Target, a bacterial YcfA-like protein: MAKLVPIAWHDLVEMLRKFGFDGPYTGGKHPYMIKGDLVLTIPNPHRKEISVDLLTRILKQAGITREEWLKKDK

Starting antibody Fv: VH: DVQLQESGPGLVKPSQSLSLTCSVTGYSLDENTMHNWIRQFPGNKLEWMGYIILADKTKYNPSLKNRVSITRDTSKNQFFLKLNSVTAEDTARYYCTRRQQTLRYWGQGTLVTVSA VL: DIVMTQSQKFMSTSVGDRVSITCKASQNVGDFLAWYQQKPGQSPKLLIYSISKRATGVPDRFTGSGSGTDFTLTINNMKSEDLADYFCQQSRNKSWTFGAGTKLELK

The predicted pose of the binder on its target:
């Protein structure tokens, strides 16, 4: 069974674009991306790697299921 | 938890500007929020007018032909709608809304009538 | 602009029925499609986003389906509190548009 894995910041952004998100844009303390009327805060690019725990939270906030993400990552 | 309240004049004369305020109360942890103005005409048709994210990222409905501007005062937790050169066709109930991740909050709306 | 067409302005229904409300976009909107419910005297409330994803607190009797240009909101086991106007809305392009609405009424 495939599982979520850590992901580099730039790979996170590229994957979110495949899900229809535009950006990133400069935010307050953190950057954000937009899909239609959905605003998604993402980590600052200084992060070395996006942990599975953080990725899980980002996907929930984006309305993306683990299954959708893993299917697209192929 | 988050509440929005529209306020402003209920009657505006043609050719004048319509100005509305949205006051936001309640707690939010996410700084990157989108605030929209949406209006509903007699007959129930809905029209998106535009949004503002933070203090400076705006997008407007092109059909409003640059008559619309949306601004924000973050110190007062308010955002504003200005619609220039109004006509009777601008008579509607005006809603402010807030988008936070997958959550959507709506105010109760305020009726604005444009009449001579 | 993308025109969102809800061909049924009114639909008569009964408590317990399965009701399907349709929405057609003039262009492909991908999954940038939402459904709103509005009861008399109230503001619109989000039911469904991204075609089929229920908003927080929305009962599972509300389901969304479709793709591209043709979309359906289905209410299974209709309840009296579901009598309302229903609007589809696209957010694909720079001018977000709503359908004209479908009003559910009791037979």
């Amino acid at each position: 069974m495939a599982k979520l894995v850590p992901i580099a910041w730039h790979d996170l952004v590229e994957m979110l674009r495949k899900f229809g998100f535009d950006g990133p844009y400069t935010g307050g303390k953190h950057p954000y991306m937009i899909k239609g009327d959905l605003v998604l805060t993402i980590p600052n690019p200084h992060r070395k790697e996006i942990s599975v725990d953080l990725l899980t939270r980002i996907l929930k906030q984006a309305g993306i299921t683990r299954e959708e993400w893993l299917k697209k990552d192929k | 938890d988050v509440q929005l309240q529209e306020s402003g004049p209920g009657l505006v004369k043609p050719s004048q500007s319509l100005s509305l305020t949205c006051s936001v109360t309640g707690y939010s942890l996410d700084e990157n929020t989108m605030h929209n103005w949406i209006r509903q005409f007699p007959g129930n048709k809905l029209e998106w007018m535009g949004y503002i994210i933070l203090a400076d990222k705006t997008k407007y409905n092109p059909s409003l032909k640059n008559r619309v501007s949306i601004t924000r005062d973050t110190s007062k937790n308010q955002f504003f709608l200005k619609l220039n050169s109004v006509t009777a066709e601008d008579t509607a109930r005006y809603y402010c809304t807030r988008r936070q991740q997958t959550l959507r909050y709506w105010g109760q709306g305020t009726l604005v009538t444009v009449s001579a | 602009d993308i025109v969102m067409t809800q061909s049924q302005k009114f639909m008569s229904t009964s408590v317990g029925d399965r009701v399907s409300i349709t929405c057609k976009a003039s262009q492909n909107v991908g999954d940038f499609l939402a459904w709103y419910q509005q009861k008399p005297g109230q503001s619109p409330k989000l039911l469904i986003y991204s075609i089929s994803k229920r908003a927080t607190g929305v009962p599972d009797r509300f389901t969304g389906s479709g793709s591209g240009t043709d979309f359906t909101l289905t209410i299974n086991n209709m309840k009296s509190e579901d009598l309302a106007d229903y609007f589809c809305q696209q957010s694909r392009n720079k001018s977000w548009t709503f359908g004209a609405g479908t009003k559910l009424e009791l037979k």

Numbering is sequential along each chain rather than by an antibody scheme. All structures and binding effects described here are computed, not measured.

The site comprises target strand residues Tyr32, Ile34, Lys35, Leu38, Val39 and Thr41, loop residues including Tyr25, Gly36, Asp37 and Gly63, and helical residues including Gln61 and Glu68. In the starting design, heavy-chain Arg99 and Arg104 form salt bridges with target Asp37, while heavy-chain Ile53 lies against target Tyr32, Ile34 and Val39. Light-chain Asp31 and Lys53 pair with target Lys35 and Glu68, respectively. This design is the initial lead.

## Trial 1: CDR-H1 and CDR-H2

The predicted grip of the heavy-chain p.Glu31Tyr/p.Asn32Leu/p.Leu54Ser variant loosens. Heavy-chain Leu32 rests on target Tyr32 and Val39 but cannot keep the asparagine's hydrogen bonds to target Thr41 and the His30 backbone. Heavy-chain Ser54 loses the contact with target Gly27, and position 31 makes no steady contact in either form. The pose also shifts, with new contacts including hydrogen bonds from light-chain Ser91 to target Asp37, so no single cause stands out. The starting design is retained.

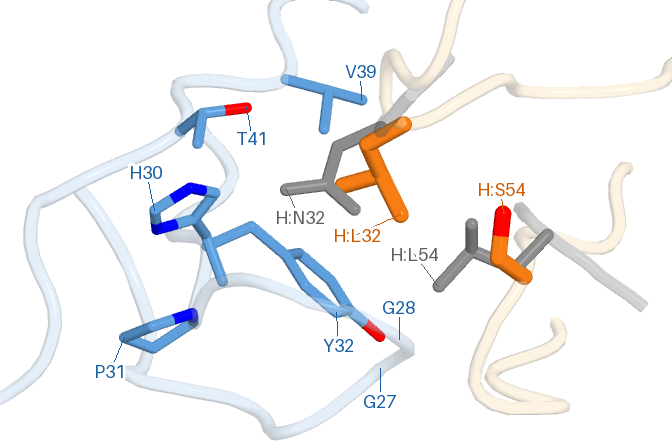
Heavy-chain p.Asn32Leu/p.Leu54Ser near target Gly27, His30, Tyr32, Val39 and Thr41, with old side chains gray, new ones orange and target residues blue. Throughout, dashed lines are the polar contacts of just the one model drawn; a bond that most other predictions lack is treated as absent in the text.

## Trial 2: CDR-H2, CDR-L1 and CDR-L3

Under heavy-chain p.Lys57His with light-chain p.Phe32Gly/p.Trp96Phe, computed affinity hardly moves. Heavy-chain His57 keeps target Tyr25 and trades Ile34 for packing and a hydrogen bond with Tyr32. Light-chain Gly32 gives up the ring that covered target Lys35 and Gly36, while light-chain Phe96 preserves the contacts with target Gly36 and Asp37. Gains and losses may cancel, and nothing is carried forward.

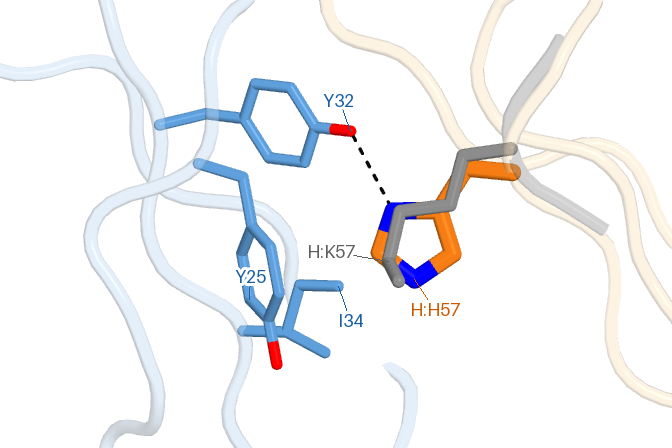
Heavy-chain p.Lys57His with target Tyr25, Tyr32 and Ile34.

## Trial 3: CDR-H3, CDR-L1 and CDR-L3

Heavy-chain p.Thr102Val with light-chain p.Phe32Trp/p.Ser91Asn greatly weakens predicted binding. The variant cannot be placed reliably, so its contacts are unknown. In the current lead, light-chain Phe32 and Ser91 both adjoin target Gly36, and heavy-chain Thr102 grazes target Leu38 and Gln61 to Gly63. Larger side chains might crowd the Gly36 loop, but this is untested individually. The set is discarded.

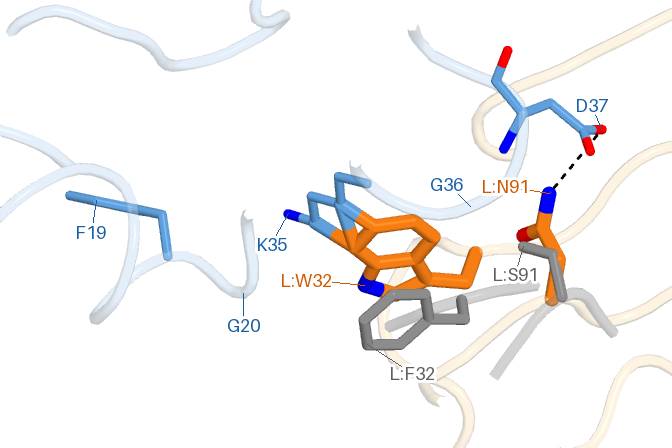
Light-chain p.Phe32Trp/p.Ser91Asn near target Gly20, Lys35, Gly36 and Asp37.

## Trial 4: CDR-H1, CDR-H3 and CDR-L3

Heavy-chain p.Glu31Asp/p.Thr102Ala with light-chain p.Ser91Gly probably makes a worse binder, according to the modelling. Each side chain shrinks, and heavy-chain position 102 and light-chain position 91 lose their hydroxyls. The original residues touch the target lightly at most, and no dependable pose emerges, so contacts do not explain the decline. The current lead stands.

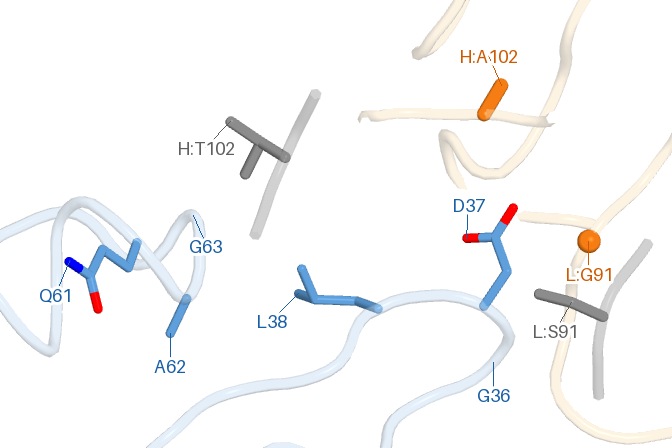
Light-chain p.Ser91Gly and heavy-chain p.Thr102Ala near target Gly36, Asp37, Leu38 and Gln61.

## Trial 5: CDR-H2

For the binder carrying heavy-chain p.Lys57Tyr, modelled association is on par with the current lead. The lysine lies along target Tyr25 and Ile34, whereas the tyrosine only brushes target Tyr32. Heavy-chain Arg99 also loses its hydrogen bond to the target Asp37 backbone. Neither that bond nor the lysine's packing appears essential. The replacement is not kept.

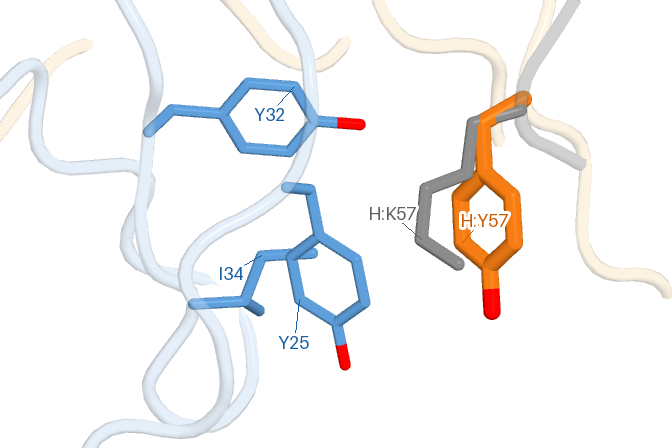
Heavy-chain p.Lys57Tyr with target Tyr25, Tyr32 and Ile34.

## Trial 6: CDR-H3 and CDR-L2

For heavy-chain p.Arg99Tyr with light-chain p.Lys53Gly, binding is expected to be far weaker than the current lead's. No trustworthy pose is obtained. The replacements remove the positive charges that pair with target Asp37 and Glu68, along with the lysine's hydrogen bond to the target Gly63 backbone. Lost charge complementarity is a plausible cause, though the two effects cannot be separated. Both are rejected.

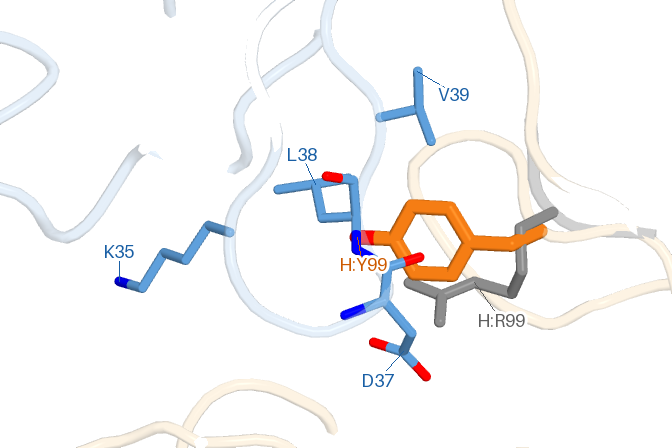
Heavy-chain p.Arg99Tyr, overlaid on the earlier pose, with target Lys35, Asp37, Leu38 and Val39.

## Trial 7: CDR-H2 and CDR-L3

With heavy-chain p.Ile53Trp and light-chain p.Ser91Ala, the predicted grip loosens sharply. The variant's placement is uncertain. Heavy-chain Ile53 fits against the hydrophobic patch of target Tyr32, Ile34 and Val39, where a rigid indole may be too large. Loss of the light-chain serine hydroxyl near target Gly36 and Asp37 could also contribute. The current lead is unchanged.

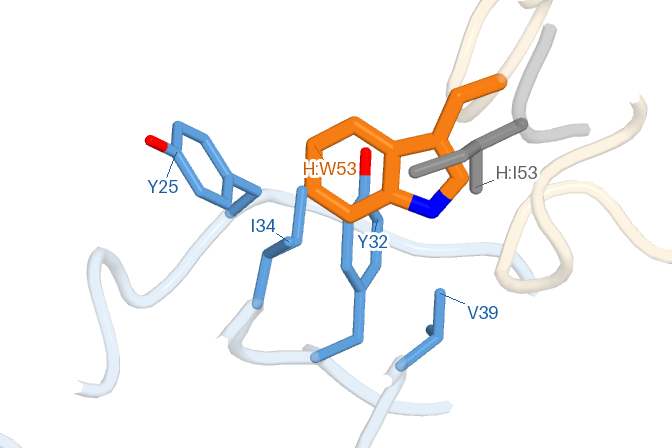
Heavy-chain p.Ile53Trp, overlaid on the earlier pose, with target Tyr25, Tyr32, Ile34 and Val39.

## Trial 8: CDR-H3

Under heavy-chain p.Gln101Tyr, computed affinity moves upward. Both side chains pack against target Gln61, but the ring may offer this helical residue a broader, less flexible surface. The gain comes despite loss of the hydrogen bond between heavy-chain Arg99 and the target Asp37 backbone. As the sole replacement, the tyrosine can take the credit, and this variant becomes the current lead.

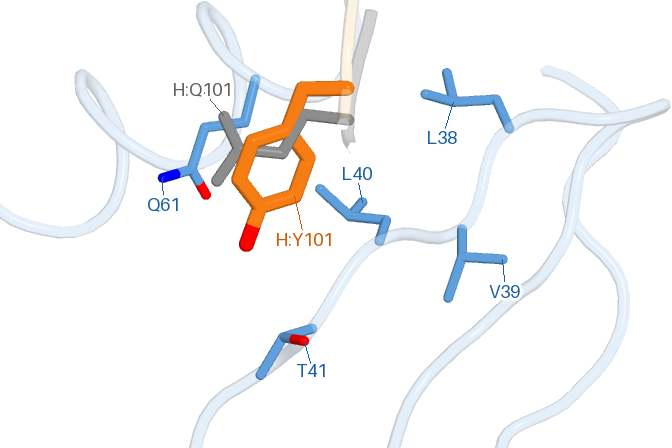
Heavy-chain p.Gln101Tyr with target Leu38, Val39, Thr41 and Gln61.

## Trial 9: CDR-H2, light-chain framework and CDR-L3

Heavy-chain p.Lys57His with light-chain p.Tyr49Glu/p.Asn93Ser strengthens predicted binding. Heavy-chain His57 keeps the packing on target Tyr25 and Tyr32, releases Ile34 and adds a hydrogen bond to Tyr32. Light-chain position 93 remains without steady contact. Light-chain Glu49 replaces a faint contact with target Gly63 by a negative charge near target Asp37, which would ordinarily be repulsive. The heavy-chain Arg104 salt bridge and the contact of light-chain Phe32 with target Gly36 also disappear.

The new hydrogen bond may help, but it also occurs in the neutral trial 2, and the contacts do not fully explain the gain. All three replacements are carried forward.

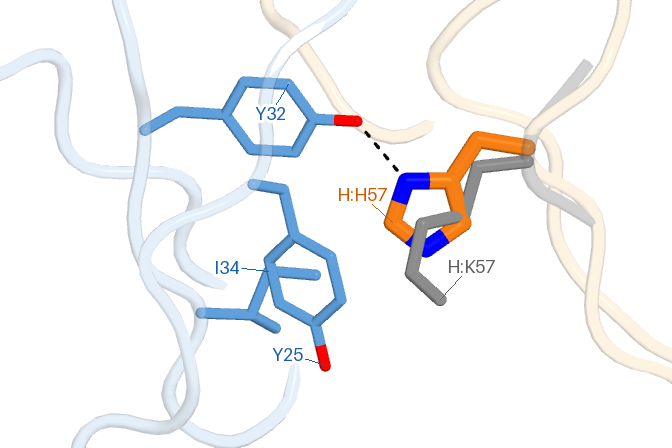
Heavy-chain p.Lys57His with target Tyr25, Tyr32 and Ile34.

## Trial 10: CDR-H1 and CDR-L3

Heavy-chain p.Met34Thr with light-chain p.Trp96Phe probably makes a better binder, according to the modelling. Heavy-chain Thr34 gives up the methionine's contact with target Val39, stays against Asp37 and hydrogen-bonds to its backbone. Light-chain Phe96 retains target Gly36 but leaves Asp37. That aspartate gains a hydrogen bond from heavy-chain Asn36, packing from heavy-chain Tyr51 and a restored salt bridge with heavy-chain Arg104.

Meanwhile, heavy-chain Asn32 loses target His30 and Tyr32, and heavy-chain Leu54 loses target Gly27. The smaller side chains may let Asp37 settle among polar partners. Both join the current lead.

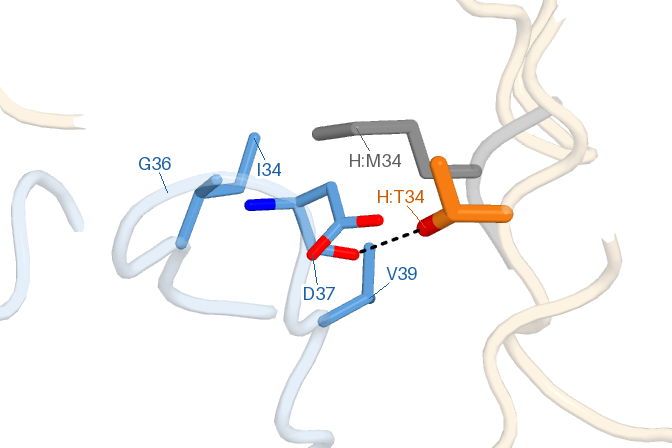
Heavy-chain p.Met34Thr with target Ile34, Gly36, Asp37 and Val39.

## Trial 11: CDR-L3

For the binder carrying light-chain p.Ser91Thr, modelled association matches the current lead. Serine and threonine both just reach target Gly36, so the extra methyl group seems to be accommodated without adding useful contact. Serine is retained.

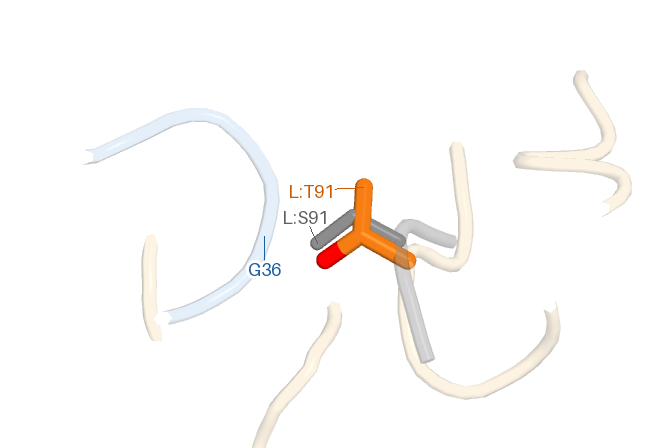
Light-chain p.Ser91Thr with target Gly36.

## Trial 12: CDR-H1, CDR-H3 and CDR-L1

For heavy-chain p.Thr33Ser/p.Arg104Lys with light-chain p.Phe32Asn, binding is expected to be about level with the current lead's. Heavy-chain Lys104 preserves the salt bridge to target Asp37, suggesting that either positive side chain serves. Light-chain Asn32 only skims target Lys35 and Gly36, whereas phenylalanine packs against Gly20 and Lys35. Heavy-chain position 33 has no steady partner. Elsewhere, heavy-chain Thr34 gains target Val39 and heavy-chain Asn36 loses its hydrogen bond. The set is not adopted.

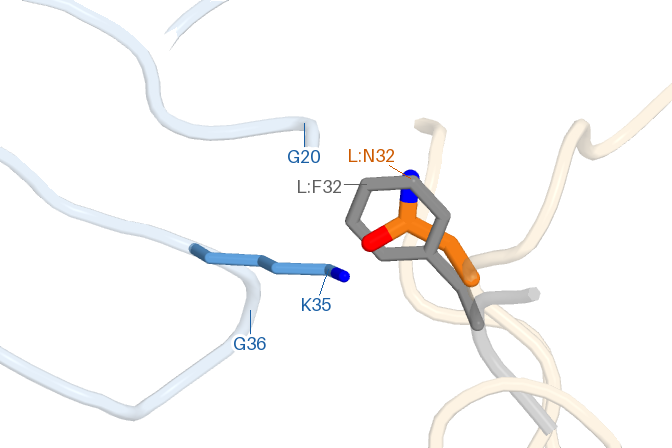
Light-chain p.Phe32Asn with target Gly20, Lys35 and Gly36.

## Trial 13: CDR-H1

The predicted grip of the heavy-chain p.Asn32Leu/p.Thr33Ser variant neither tightens nor loosens. Heavy-chain Leu32 exchanges the hydrogen bond to target Thr41 for nonpolar contact with Tyr32 and Val39. Heavy-chain Ser33 grazes target Val39, and heavy-chain Leu54 now meets target Gly27 and Tyr32. Packing may offset the lost bond, so leucine at position 32 need not explain the decline in trial 1. The current lead remains.

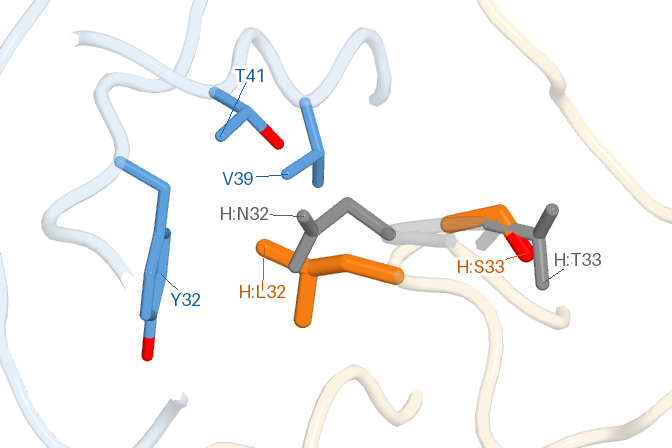
Heavy-chain p.Asn32Leu/p.Thr33Ser with target Tyr32, Val39 and Thr41.

## Trial 14: CDR-H3 and CDR-L1

Under heavy-chain p.Arg99Ser with light-chain p.Phe32Tyr, computed affinity falls steeply. No reliable pose results. Serine lacks both the arginine's charge for target Asp37 and its reach toward Leu38. Together with trial 6, this implicates heavy-chain Arg99, although the added light-chain hydroxyl near target Gly20 and Lys35 may also be unfavorable. Neither replacement is kept.

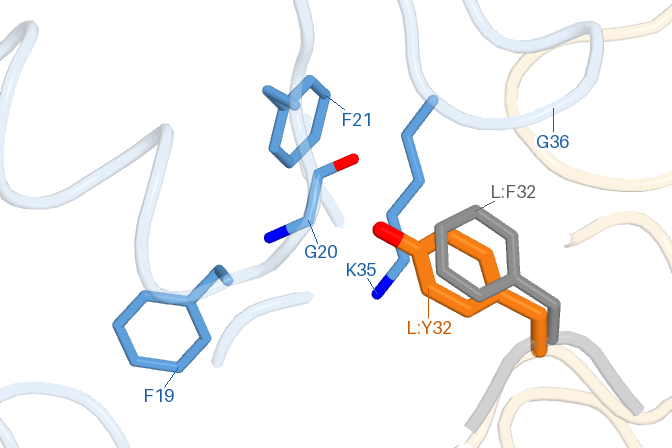
Light-chain p.Phe32Tyr, overlaid on the earlier pose, with target Phe19, Gly20, Lys35 and Gly36.

## Trial 15: CDR-H1 and CDR-H2

Heavy-chain p.Asn32Ser/p.Asn36Arg/p.His57Phe weakens predicted binding. Heavy-chain Ser32 loses the hydrogen bond to target Thr41. Heavy-chain Phe57 keeps target Ile34 but loses the Tyr25 contact and the Tyr32 hydrogen bond. Heavy-chain Arg36 replaces a hydrogen bond to target Asp37 with a salt bridge, yet heavy-chain Arg104 loses its own, suggesting competition for the carboxylate. A new hydrogen bond from heavy-chain Tyr51 to the target Gly36 backbone apparently does not compensate. The set is discarded.

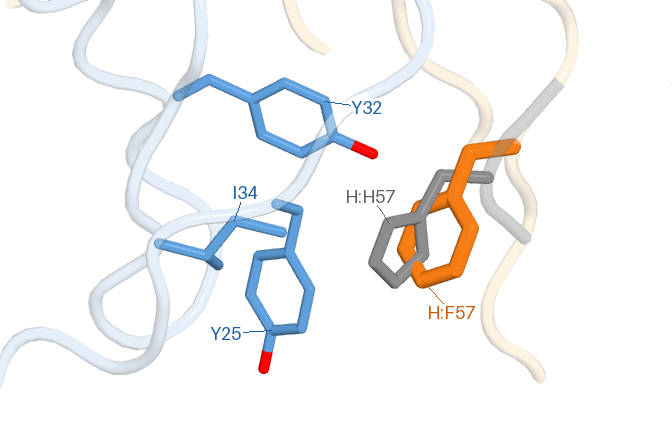
Heavy-chain p.His57Phe with target Tyr25, Tyr32 and Ile34.

## Final design and target preferences

The best design is that of trial 10, carrying heavy-chain p.Met34Thr/p.Lys57His/p.Gln101Tyr and light-chain p.Tyr49Glu/p.Asn93Ser/p.Trp96Phe. It is predicted to bind far better than the starting design, with moderate confidence in the modelled interface.

Final sequence: VH: DVQLQESGPGLVKPSQSLSLTCSVTGYSLDENTTHNWIRQFPGNKLEWMGYIILADHTKYNPSLKNRVSITRDTSKNQFFLKLNSVTAEDTARYYCTRRQYTLRYWGQGTLVTVSA VL: DIVMTQSQKFMSTSVGDRVSITCKASQNVGDFLAWYQQKPGQSPKLLIESISKRATGVPDRFTGSGSGTDFTLTINNMKSEDLADYFCQQSRSKSFTFGAGTKLELK

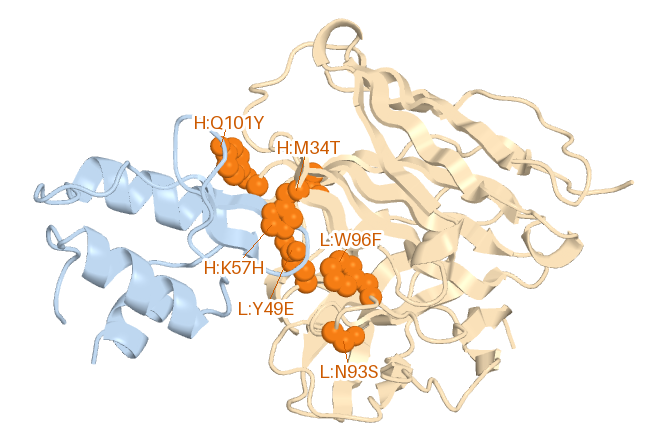
The final complex, with the target pale blue, the binder pale orange and side chains that differ from the start shown as orange spheres.

The predictions favor surrounding target Asp37 with positive charge from heavy-chain Arg99 and Arg104 (or Lys104), and compact polar groups from heavy-chain Thr34 and Asn36. They favor tyrosine at heavy-chain position 101 against target Gln61. The preferred design also has aliphatic heavy-chain Ile53 on target Ile34 and Val39, heavy-chain His57 hydrogen-bonded to target Tyr32, and light-chain Phe96 on target Gly36. Light-chain Asp31 and Lys53 supply opposite charges for target Lys35 and Glu68.

Heavy-chain position 32 appears to accept asparagine or leucine, and light-chain position 91 serine or threonine. The predictions discourage removing heavy-chain Arg99 or light-chain Lys53, enlarging heavy-chain Ile53 or light-chain Phe32, and placing another arginine beside target Asp37, although each of these cautions rests on combined replacements.